Engineer: The target is 2-phospho-L-lactate guanylyltransferase from an Acidobacteriota bacterium.

Target sequence: MRYILLPIKDLTRAKQRLADRFTQAERTELAWAMLEHTFAAVAAVKNIDGVAVVTLYQPAIALAERYGFAAILEREQVSESHSVDFGSRELTARGVKAVLRLPLDLPLLQTADIETILSHDMQPAPSCVIVPSREGTGTNAILRRPPALFPSHFGQNSLPKHLAEAEIAKAQCTVIELPRIALDIDDANDVSVLLATEDDSPVRQWLLAHSIHERLTDSGA

Starting minibinder sequence: VRRRGRYTEEDDEELNKDFSKLFKALRKGQVDEFFKELSKIEFNEYELAIFKIMLRMFIKKQAR

In silico complex, binder last:
């Protein structure tokens, strides 16, 4: 049994690195648009037994119910690593044998990318599949068999940290590069990269419809 | 050795600062500075594994 795990933070404080150009309301709306995009892409995956959100954010729980996703409730959110490790242990207790963690800020994510990750799933355990960030030092997707194979280290230098954990756990580890997953949205440069892409992403269209690109220039019109 | 228990946010921040100093010296070709900073660090098994991986990544990047 394989699950996708979506750790979801309280979006009322989303995207703080965009605060110099966008109001909190705008940043929350952008984060929600990316969450909806992610849910739609994940819901269309065929080679998975379920999807779980790990969160305390009620709007996300309500949306997860509409999609038929499981909800793993947190009492507090300390870090993404804590949330993912908690969700992975909960899914292990439910008989899940592998967990694919995806973040909610991949505006170019497509169902086919997720299927590609799943196609690299390796048995026997222990194994993992990692998709790096665009800059090459982060972890934008990680599939672990078993789900709690090693502690999560999301944040700066997460790729070498996760690779080190896989080595110590003596796990087969595959790193694959997926351009659409490699772009996550954290700061204004990431938004500019997305806008320059000739991709028909719903998130990109949302940005254009809200004239966000005009707010990224030095002229600040 | 800090392999027991969970890494704190402070532990991660200190490790990232150490790596930043080391790889800044390498990018600048400052061999003496690199070894000066390296001598200040006592790696546990996990931290040494990370450092080796980051060195491999650095070498690959230089070969491009």
């Amino acid at each position: 049994m394989r699950y996708i795990l979506l750790p979801i933070k309280d979006l009322t404080r989303a995207k703080q690195r965009l605060a110099d150009r966008f109001t909190q309301a705008e940043r929350t709306e952008l984060a929600w648009a990316m969450l909806e995009h992610t849910f739609a892409a994940v819901a269309a995956v065929k080679n998975i037994d379920g999807v779980a959100v790990v969160t305390l954010y009620q709007p996300a729980i309500a949306l997860a119910e509409r999609y038929g996703f499981a909800a793993i409730l947190e009492r507090e959110q300390v870090s993404e690593s804590h949330s993912v490790d908690f969700g992975s242990r909960e899914l292990t207790a439910r008989g899940v044998k592998a967990v694919l963690r995806l973040p909610l800020d991949l505006p170019l994510l497509q169902t086919a990318d997720i299927e590609t990750i799943l196609s690299h799933d390796m048995q026997p355990a222990p194994s993992c599949v990692i998709v790096p960030s665009r800059e090459g030092t982060g972890t934008n997707a990680i599939l672990r068999r078993p789900p709690a194979l090693f502690p999560s280290h999301f944040g700066q230098n997460s790729l070498p940290k996760h690779l080190a954990e896989a080595e110590i756990a003596k796990a087969q580890c595959t790193v694959i590069e997926l351009p659409r997953i490699a772009l996550d949205i954290d700061d204004a440069n990431d938004v500019s990269v997305l806008l320059a892409t000739e991709d028909d992403s719903p998130v990109r269209q949302w940005l254009l419809a809200h004239s966000i690109h005009e707010r990224l220039t030095d002229s600040g019109a | 050795v800090r392999r027991r228990g969970r890494y704190t946010e402070e532990d991660d921040e200190e490790l990232n600062k150490d790596f930043s100093k080391l790889f800044k010296a390498l990018r600048k070709g400052q061999v003496d500075e690199f070894f000066k900073e390296l001598s200040k660090i006592e790696f546990n098994e996990y931290e040494l594994a990370i450092f080796k991986i980051m060195l491999r990544m650095f070498i690959k990047k230089q070969a491009r």

Analyst: All structures and binding outcomes here are predictions, with no experiment behind them.

Engineer: Does S20->D/Y46->F in the binder improve binding?

Analyst: Yes, it is a predicted improvement and becomes the working design. On helix 1, S20 has no steady contact, whereas D20 hydrogen-bonds to target Q156. On helix 3, F46 gives up the tyrosine's hydrogen bond to target H153 and contact with K161, but still lies against H153, A164, E165 and I168. The hydroxyl seems dispensable, though either edit could supply the gain.

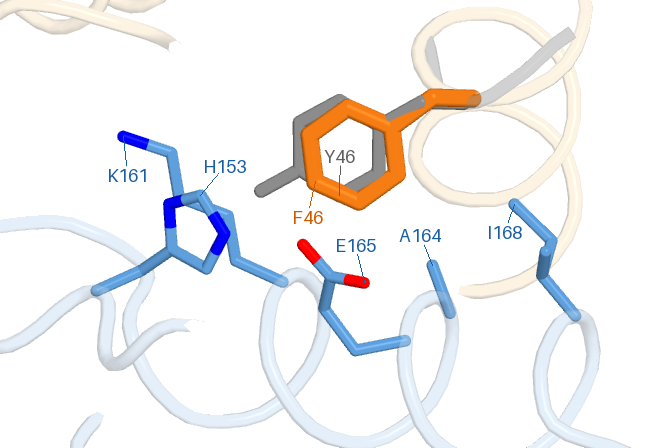
Y46->F, with the old side chain gray, the new one orange, and target H153, K161, A164, E165 and I168 blue. The close-ups each come from a single predicted structure, whose polar contacts are dashed; only those that persist from model to model count as bonds in the text.

Engineer: Is binding enhanced by R4->Q/L15->R/D20->L?

Analyst: No, predicted binding is diminished. Leucine cannot keep D20's hydrogen bond to target Q156, a plausible cost. The binder also loses L15's faint contact with target K161 and I50's packing against A164, while its loop residue Q4 only grazes target R89.

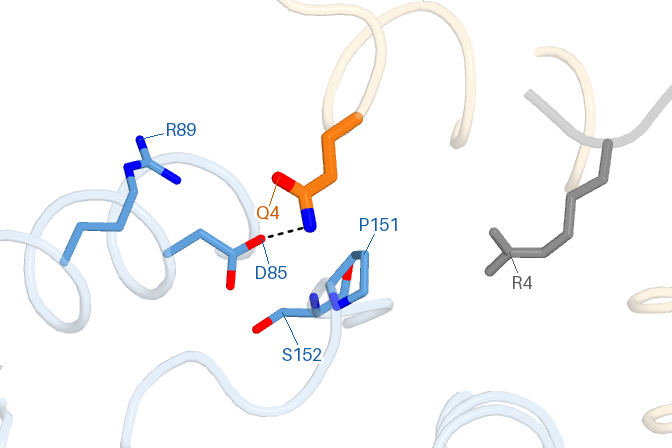
R4->Q, with the old binder laid onto the new pose, near target D85, R89, P151 and S152.

Engineer: With N16->S/E45->V/F46->W, does the binder hold on as well as before?

Analyst: No, it is predicted to hold on far less well. N16 on helix 1 rests against target Q156 and hydrogen-bonds to N157 and K161, while the shorter serine merely brushes Q156. W46 keeps the phenylalanine's partners and adds target K161, and V45 hardly reaches target I168. The lost hydrogen bonds are the most visible suspect.

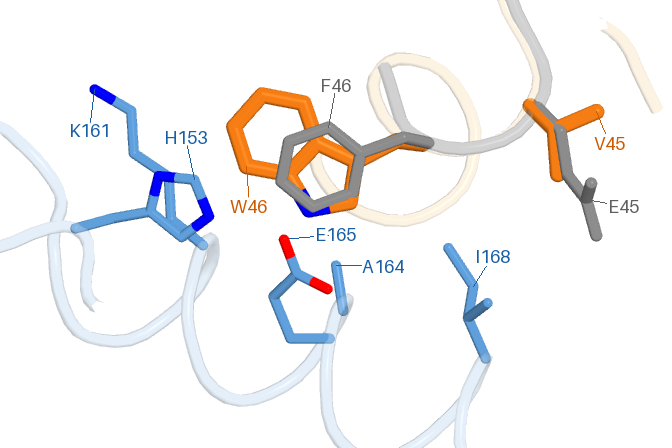
F46->W and E45->V beside target H153, K161, A164, E165 and I168.

Engineer: Imagine the working design with only D12->Q/N16->S/D20->S changed. How does its affinity compare?

Analyst: Its computed affinity is lower. Q12 loses the salt bridge to target K161, and S20 the hydrogen bond to target Q156. S16 bonds to Q156, but no longer to target N157 or K161, and binder I50 leaves target P160. Thinning helix 1's polar contacts probably loosens the interface.

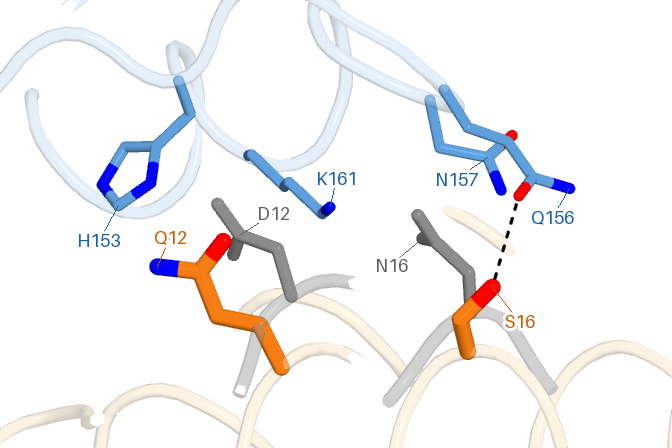
N16->S and D12->Q with target H153, Q156, N157 and K161.

Engineer: Is N16->S/F46->V an improvement?

Analyst: No, it is a large predicted regression. Serine again forfeits the hydrogen bonds to target N157 and K161. Where the F46 ring spans target H153, A164, E165 and I168, the small valine reaches only I168. Binder D20 also loses its bond to target Q156. Weakening both helices together may explain the size of the drop.

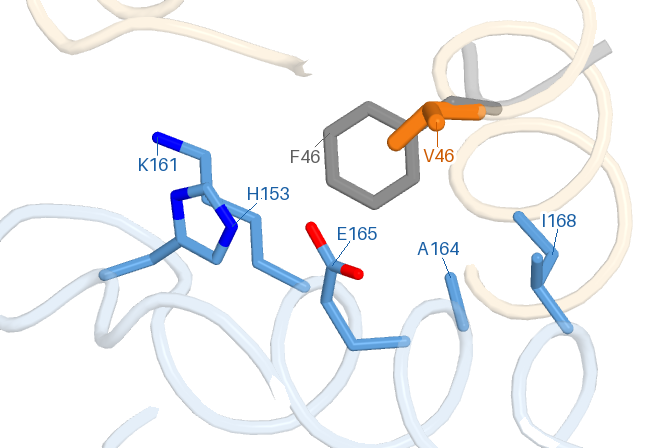
F46->V against target H153, K161, A164, E165 and I168.

Engineer: Does R4->V/N16->D/I50->W enhance binding?

Analyst: No, modelled binding is diminished. Position 4 has no steady contact either way. D16 makes a salt bridge to target K161, but binder D12 loses its own, and D20 loses its hydrogen bond. On helix 3, W50 keeps target P160 and K161 but drops A164. Its bulk may unsettle the fit, although binder E45 and F46 gain some packing.

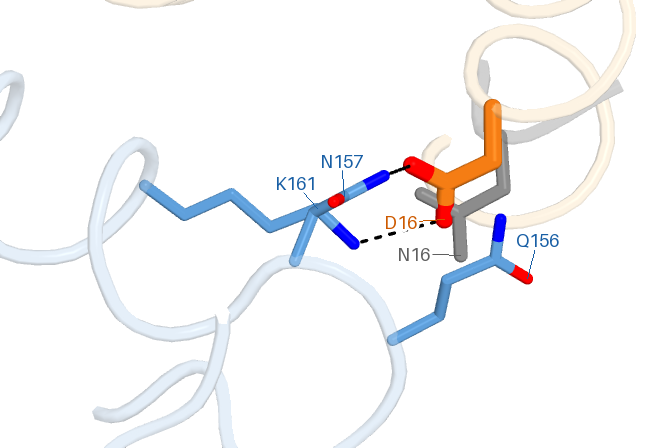
N16->D with target Q156, N157 and K161.

Engineer: Does R6->N/N16->D/I50->V still hold onto the target as well?

Analyst: Yes, and even better in the prediction, so it becomes the working design. D16 keeps the asparagine's contacts with target Q156 and N157, and its negative charge turns the hydrogen bond with K161 into a salt bridge. V50 retains target P160, K161 and A164, binder D12 and F46 gain packing, and loop position 6 stays unengaged. The previous step also carries D16, so the contrast suggests valine fits better than tryptophan, though the loop edits differ too.

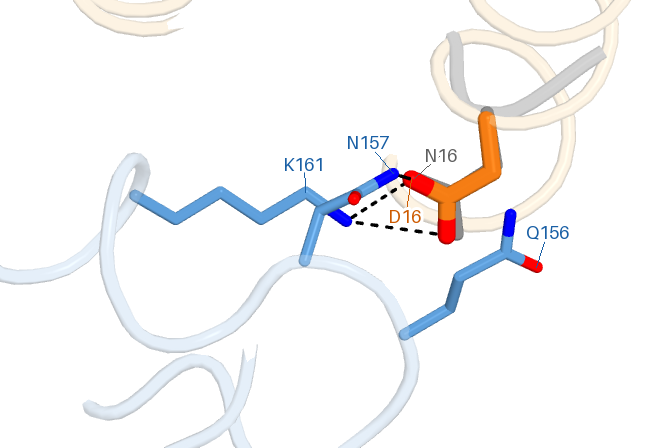
N16->D beside target Q156, N157 and K161.

Engineer: Suppose the only edits are F19->W/A49->L. What happens to affinity?

Analyst: It is predicted to fall. W19 on helix 1, like the phenylalanine, only skims the target. L49 on helix 3 turns the alanine's glancing contacts into packing against target A164, E167 and I168, but binder V50 loses A164. The larger side chain may prop its neighbor away from the surface.

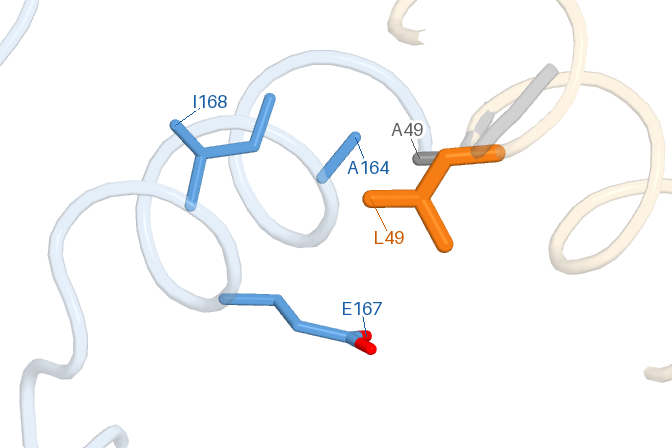
A49->L with target A164, E167 and I168.

Engineer: Does R4->K/Y7->Q/D16->Y represent an improvement?

Analyst: No, the prediction is a severe regression. Y16 engages only target Q156, abandoning the N157 hydrogen bond and K161 salt bridge. In the binder's loop, Q7 loses the tyrosine's packing against target H153, and K4 loses the arginine's faint contacts. Binder E9 and D12 also lose hydrogen bonds to target S79 and H153, so the damage appears to spread through the polar network.

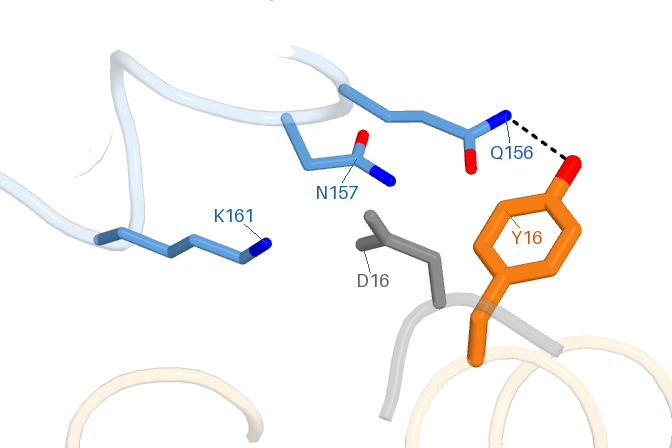
D16->Y with target Q156, N157 and K161.

Engineer: Is binding enhanced by D16->N/F46->Y/V50->I?

Analyst: No, restoring these starting residues diminishes predicted binding. N16 has a hydrogen bond to target K161 in place of the salt bridge. Y46 regains its bond to target H153 but leaves K161, and I50 has the same partners as valine. Binder Y7 and D12 lose contacts with H153, perhaps displaced by the hydroxyl, although no edit is isolated.

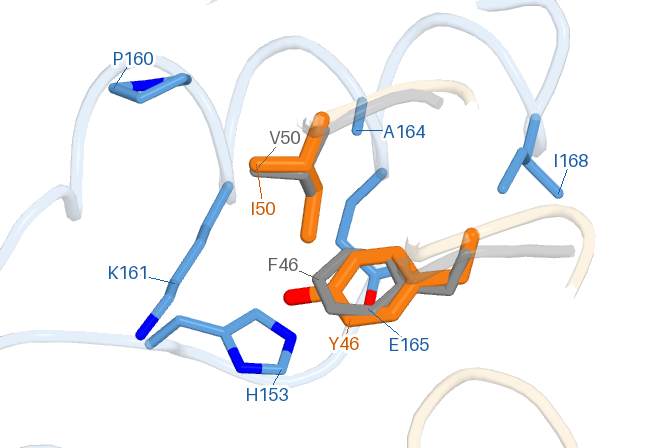
F46->Y and V50->I with target H153, P160, K161, A164, E165 and I168.

Engineer: Does the binder hold on as well with V50->D/I53->V?

Analyst: No, it is expected to hold on far less well, and it cannot be placed reliably on the target. In the working design, V50 and I53 cover target P160, K161, L163 and A164. Burying a charge on this largely nonpolar patch is probably costly, and shortening residue 53 may add to that, but there are no trustworthy new contacts to check.

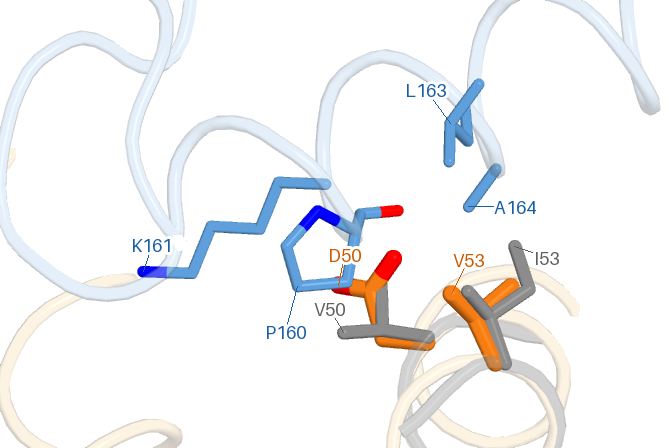
I53->V and V50->D, laid onto the earlier design's pose, with target P160, K161, L163 and A164.

Engineer: Picture a version differing only by R4->M/D12->S/V50->F. How does its affinity compare?

Analyst: Modelled affinity is lower. S12 hydrogen-bonds to target K161 but lacks the aspartate's salt bridge and its hold on target H153. F50 trades target A164 for N157, echoing tryptophan's loss of A164, and M4 sheds only marginal contacts. Both the missing charge and the added bulk may matter.

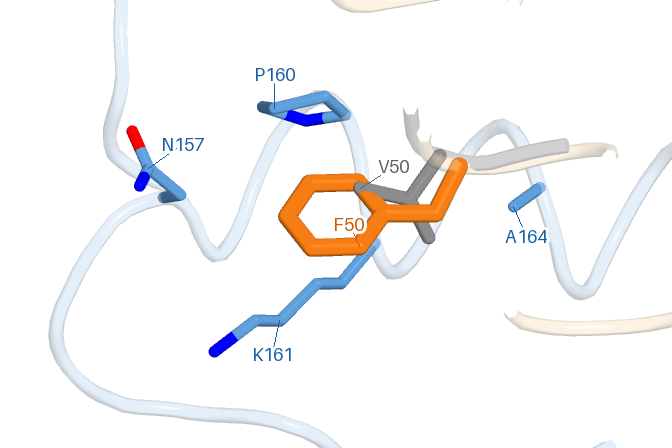
V50->F with target N157, P160, K161 and A164.

Engineer: Does R4->Q/F46->M/M57->F improve binding?

Analyst: No, it is a computed regression. M46 keeps all the ring's partners, F57 on helix 3 extends from target P160 to L159 and L163, and Q4 loses only light touches. The contacts don't explain the decline.

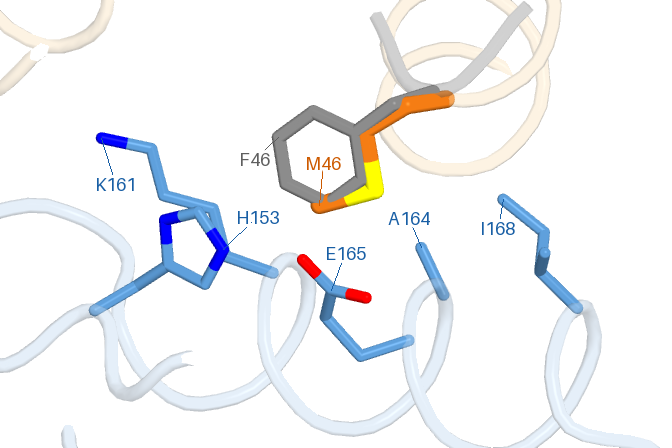
F46->M against target H153, K161, A164, E165 and I168.

Engineer: Is binding enhanced by V1->K/R3->N/K21->R?

Analyst: Yes, predicted binding is enhanced, and this becomes the working design. Positions 1 and 3 lie in the binder's opening loop and 21 on helix 1. None contacts the target steadily before or after, so the interface offers no explanation.

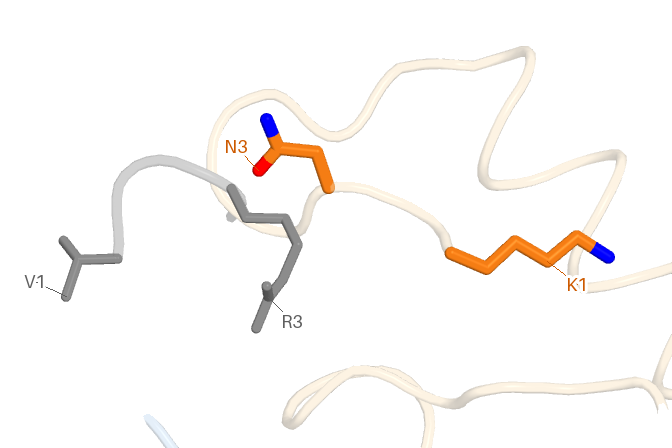
V1->K and R3->N, with the old binder laid onto the new pose and no target residue close enough to draw.

Engineer: With D12->A/F46->V, does it still hold on as well?

Analyst: No, its predicted hold is weaker. Alanine loses all of D12's contacts with target H153 and K161, and V46 again reaches only target I168. Binder Y7 and E9 also let go of target H153 and S79. The small side chains apparently leave H153 and K161 poorly covered.

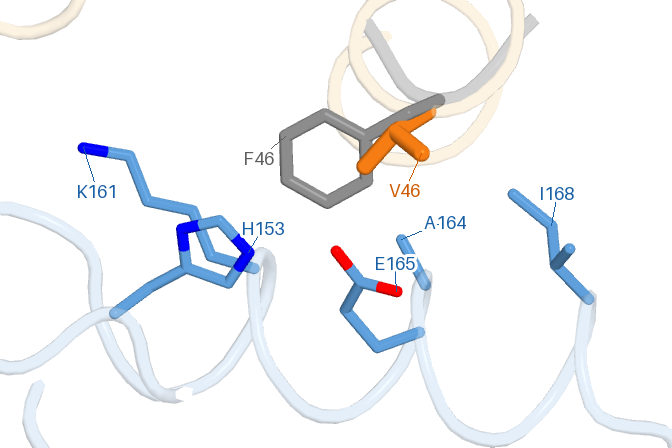
F46->V beside target H153, K161, A164, E165 and I168.

Engineer: Imagine changing only D20->E/V50->A/I53->M. Where does affinity stand?

Analyst: Predicted affinity is roughly unchanged, and the working design stays as it is. E20 loses the bond to target Q156, A50 keeps only target K161, and binder F46 leaves target I168. In return, M53 adds target E167 to the isoleucine's partners, binder K52 forms a salt bridge with E167, and binder M57 reaches target T137. The gains and losses plausibly cancel.

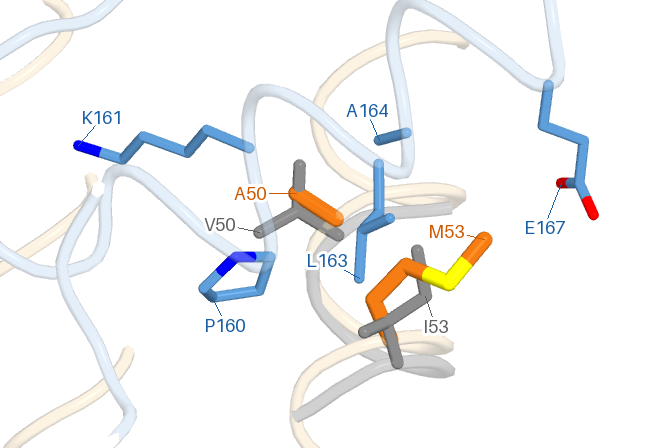
I53->M and V50->A with target P160, K161, L163, A164 and E167.

Engineer: Which design is best overall?

Analyst: The one carrying S20->D/Y46->F, R6->N/N16->D/I50->V and V1->K/R3->N/K21->R. Its predicted binding is far better than the start's, and its interface is modelled with confidence.

Final sequence: KRNRGNYTEEDDEELDKDFDRLFKALRKGQVDEFFKELSKIEFNEFELAVFKIMLRMFIKKQAR

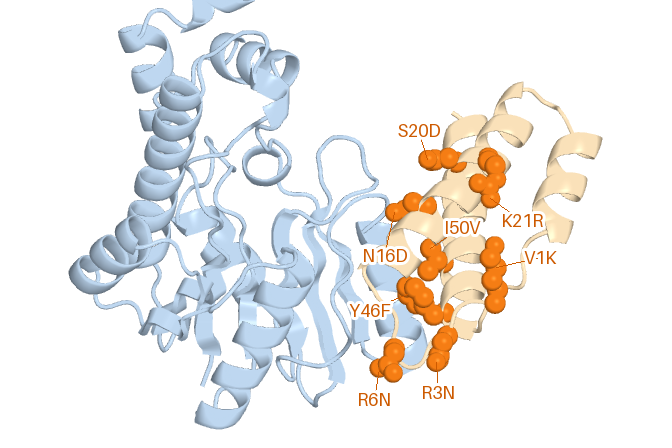
The whole final complex, with the target pale blue, the binder pale orange, and side chains that differ from the start as orange spheres.

Engineer: What does this target want from a binder?

Analyst: The predictions favor an acidic helix 1 beside a nonpolar helix 3, though the edits come in groups, so each position's preference is an inference. Aspartates at binder positions 12 and 16 pair with target K161 and hydrogen-bond to H153 and N157. Binder Y7, E9 and D20 add support at target H153, S79 and Q156, respectively.

On helix 3, they favor phenylalanine at 46, spanning target H153 and I168, and a compact hydrophobic residue such as valine at 50, against target P160, K161 and A164. A small A49 and nonpolar I53, M54 and M57 complete that binder face.

They disfavor removing the charge at binder positions 12 or 16, replacing the ring at 7 or the phenylalanine at 46, enlarging 49, and putting an aromatic or especially an acidic side chain at 50. Extra contacts from a bigger residue do not by themselves mean better predicted binding.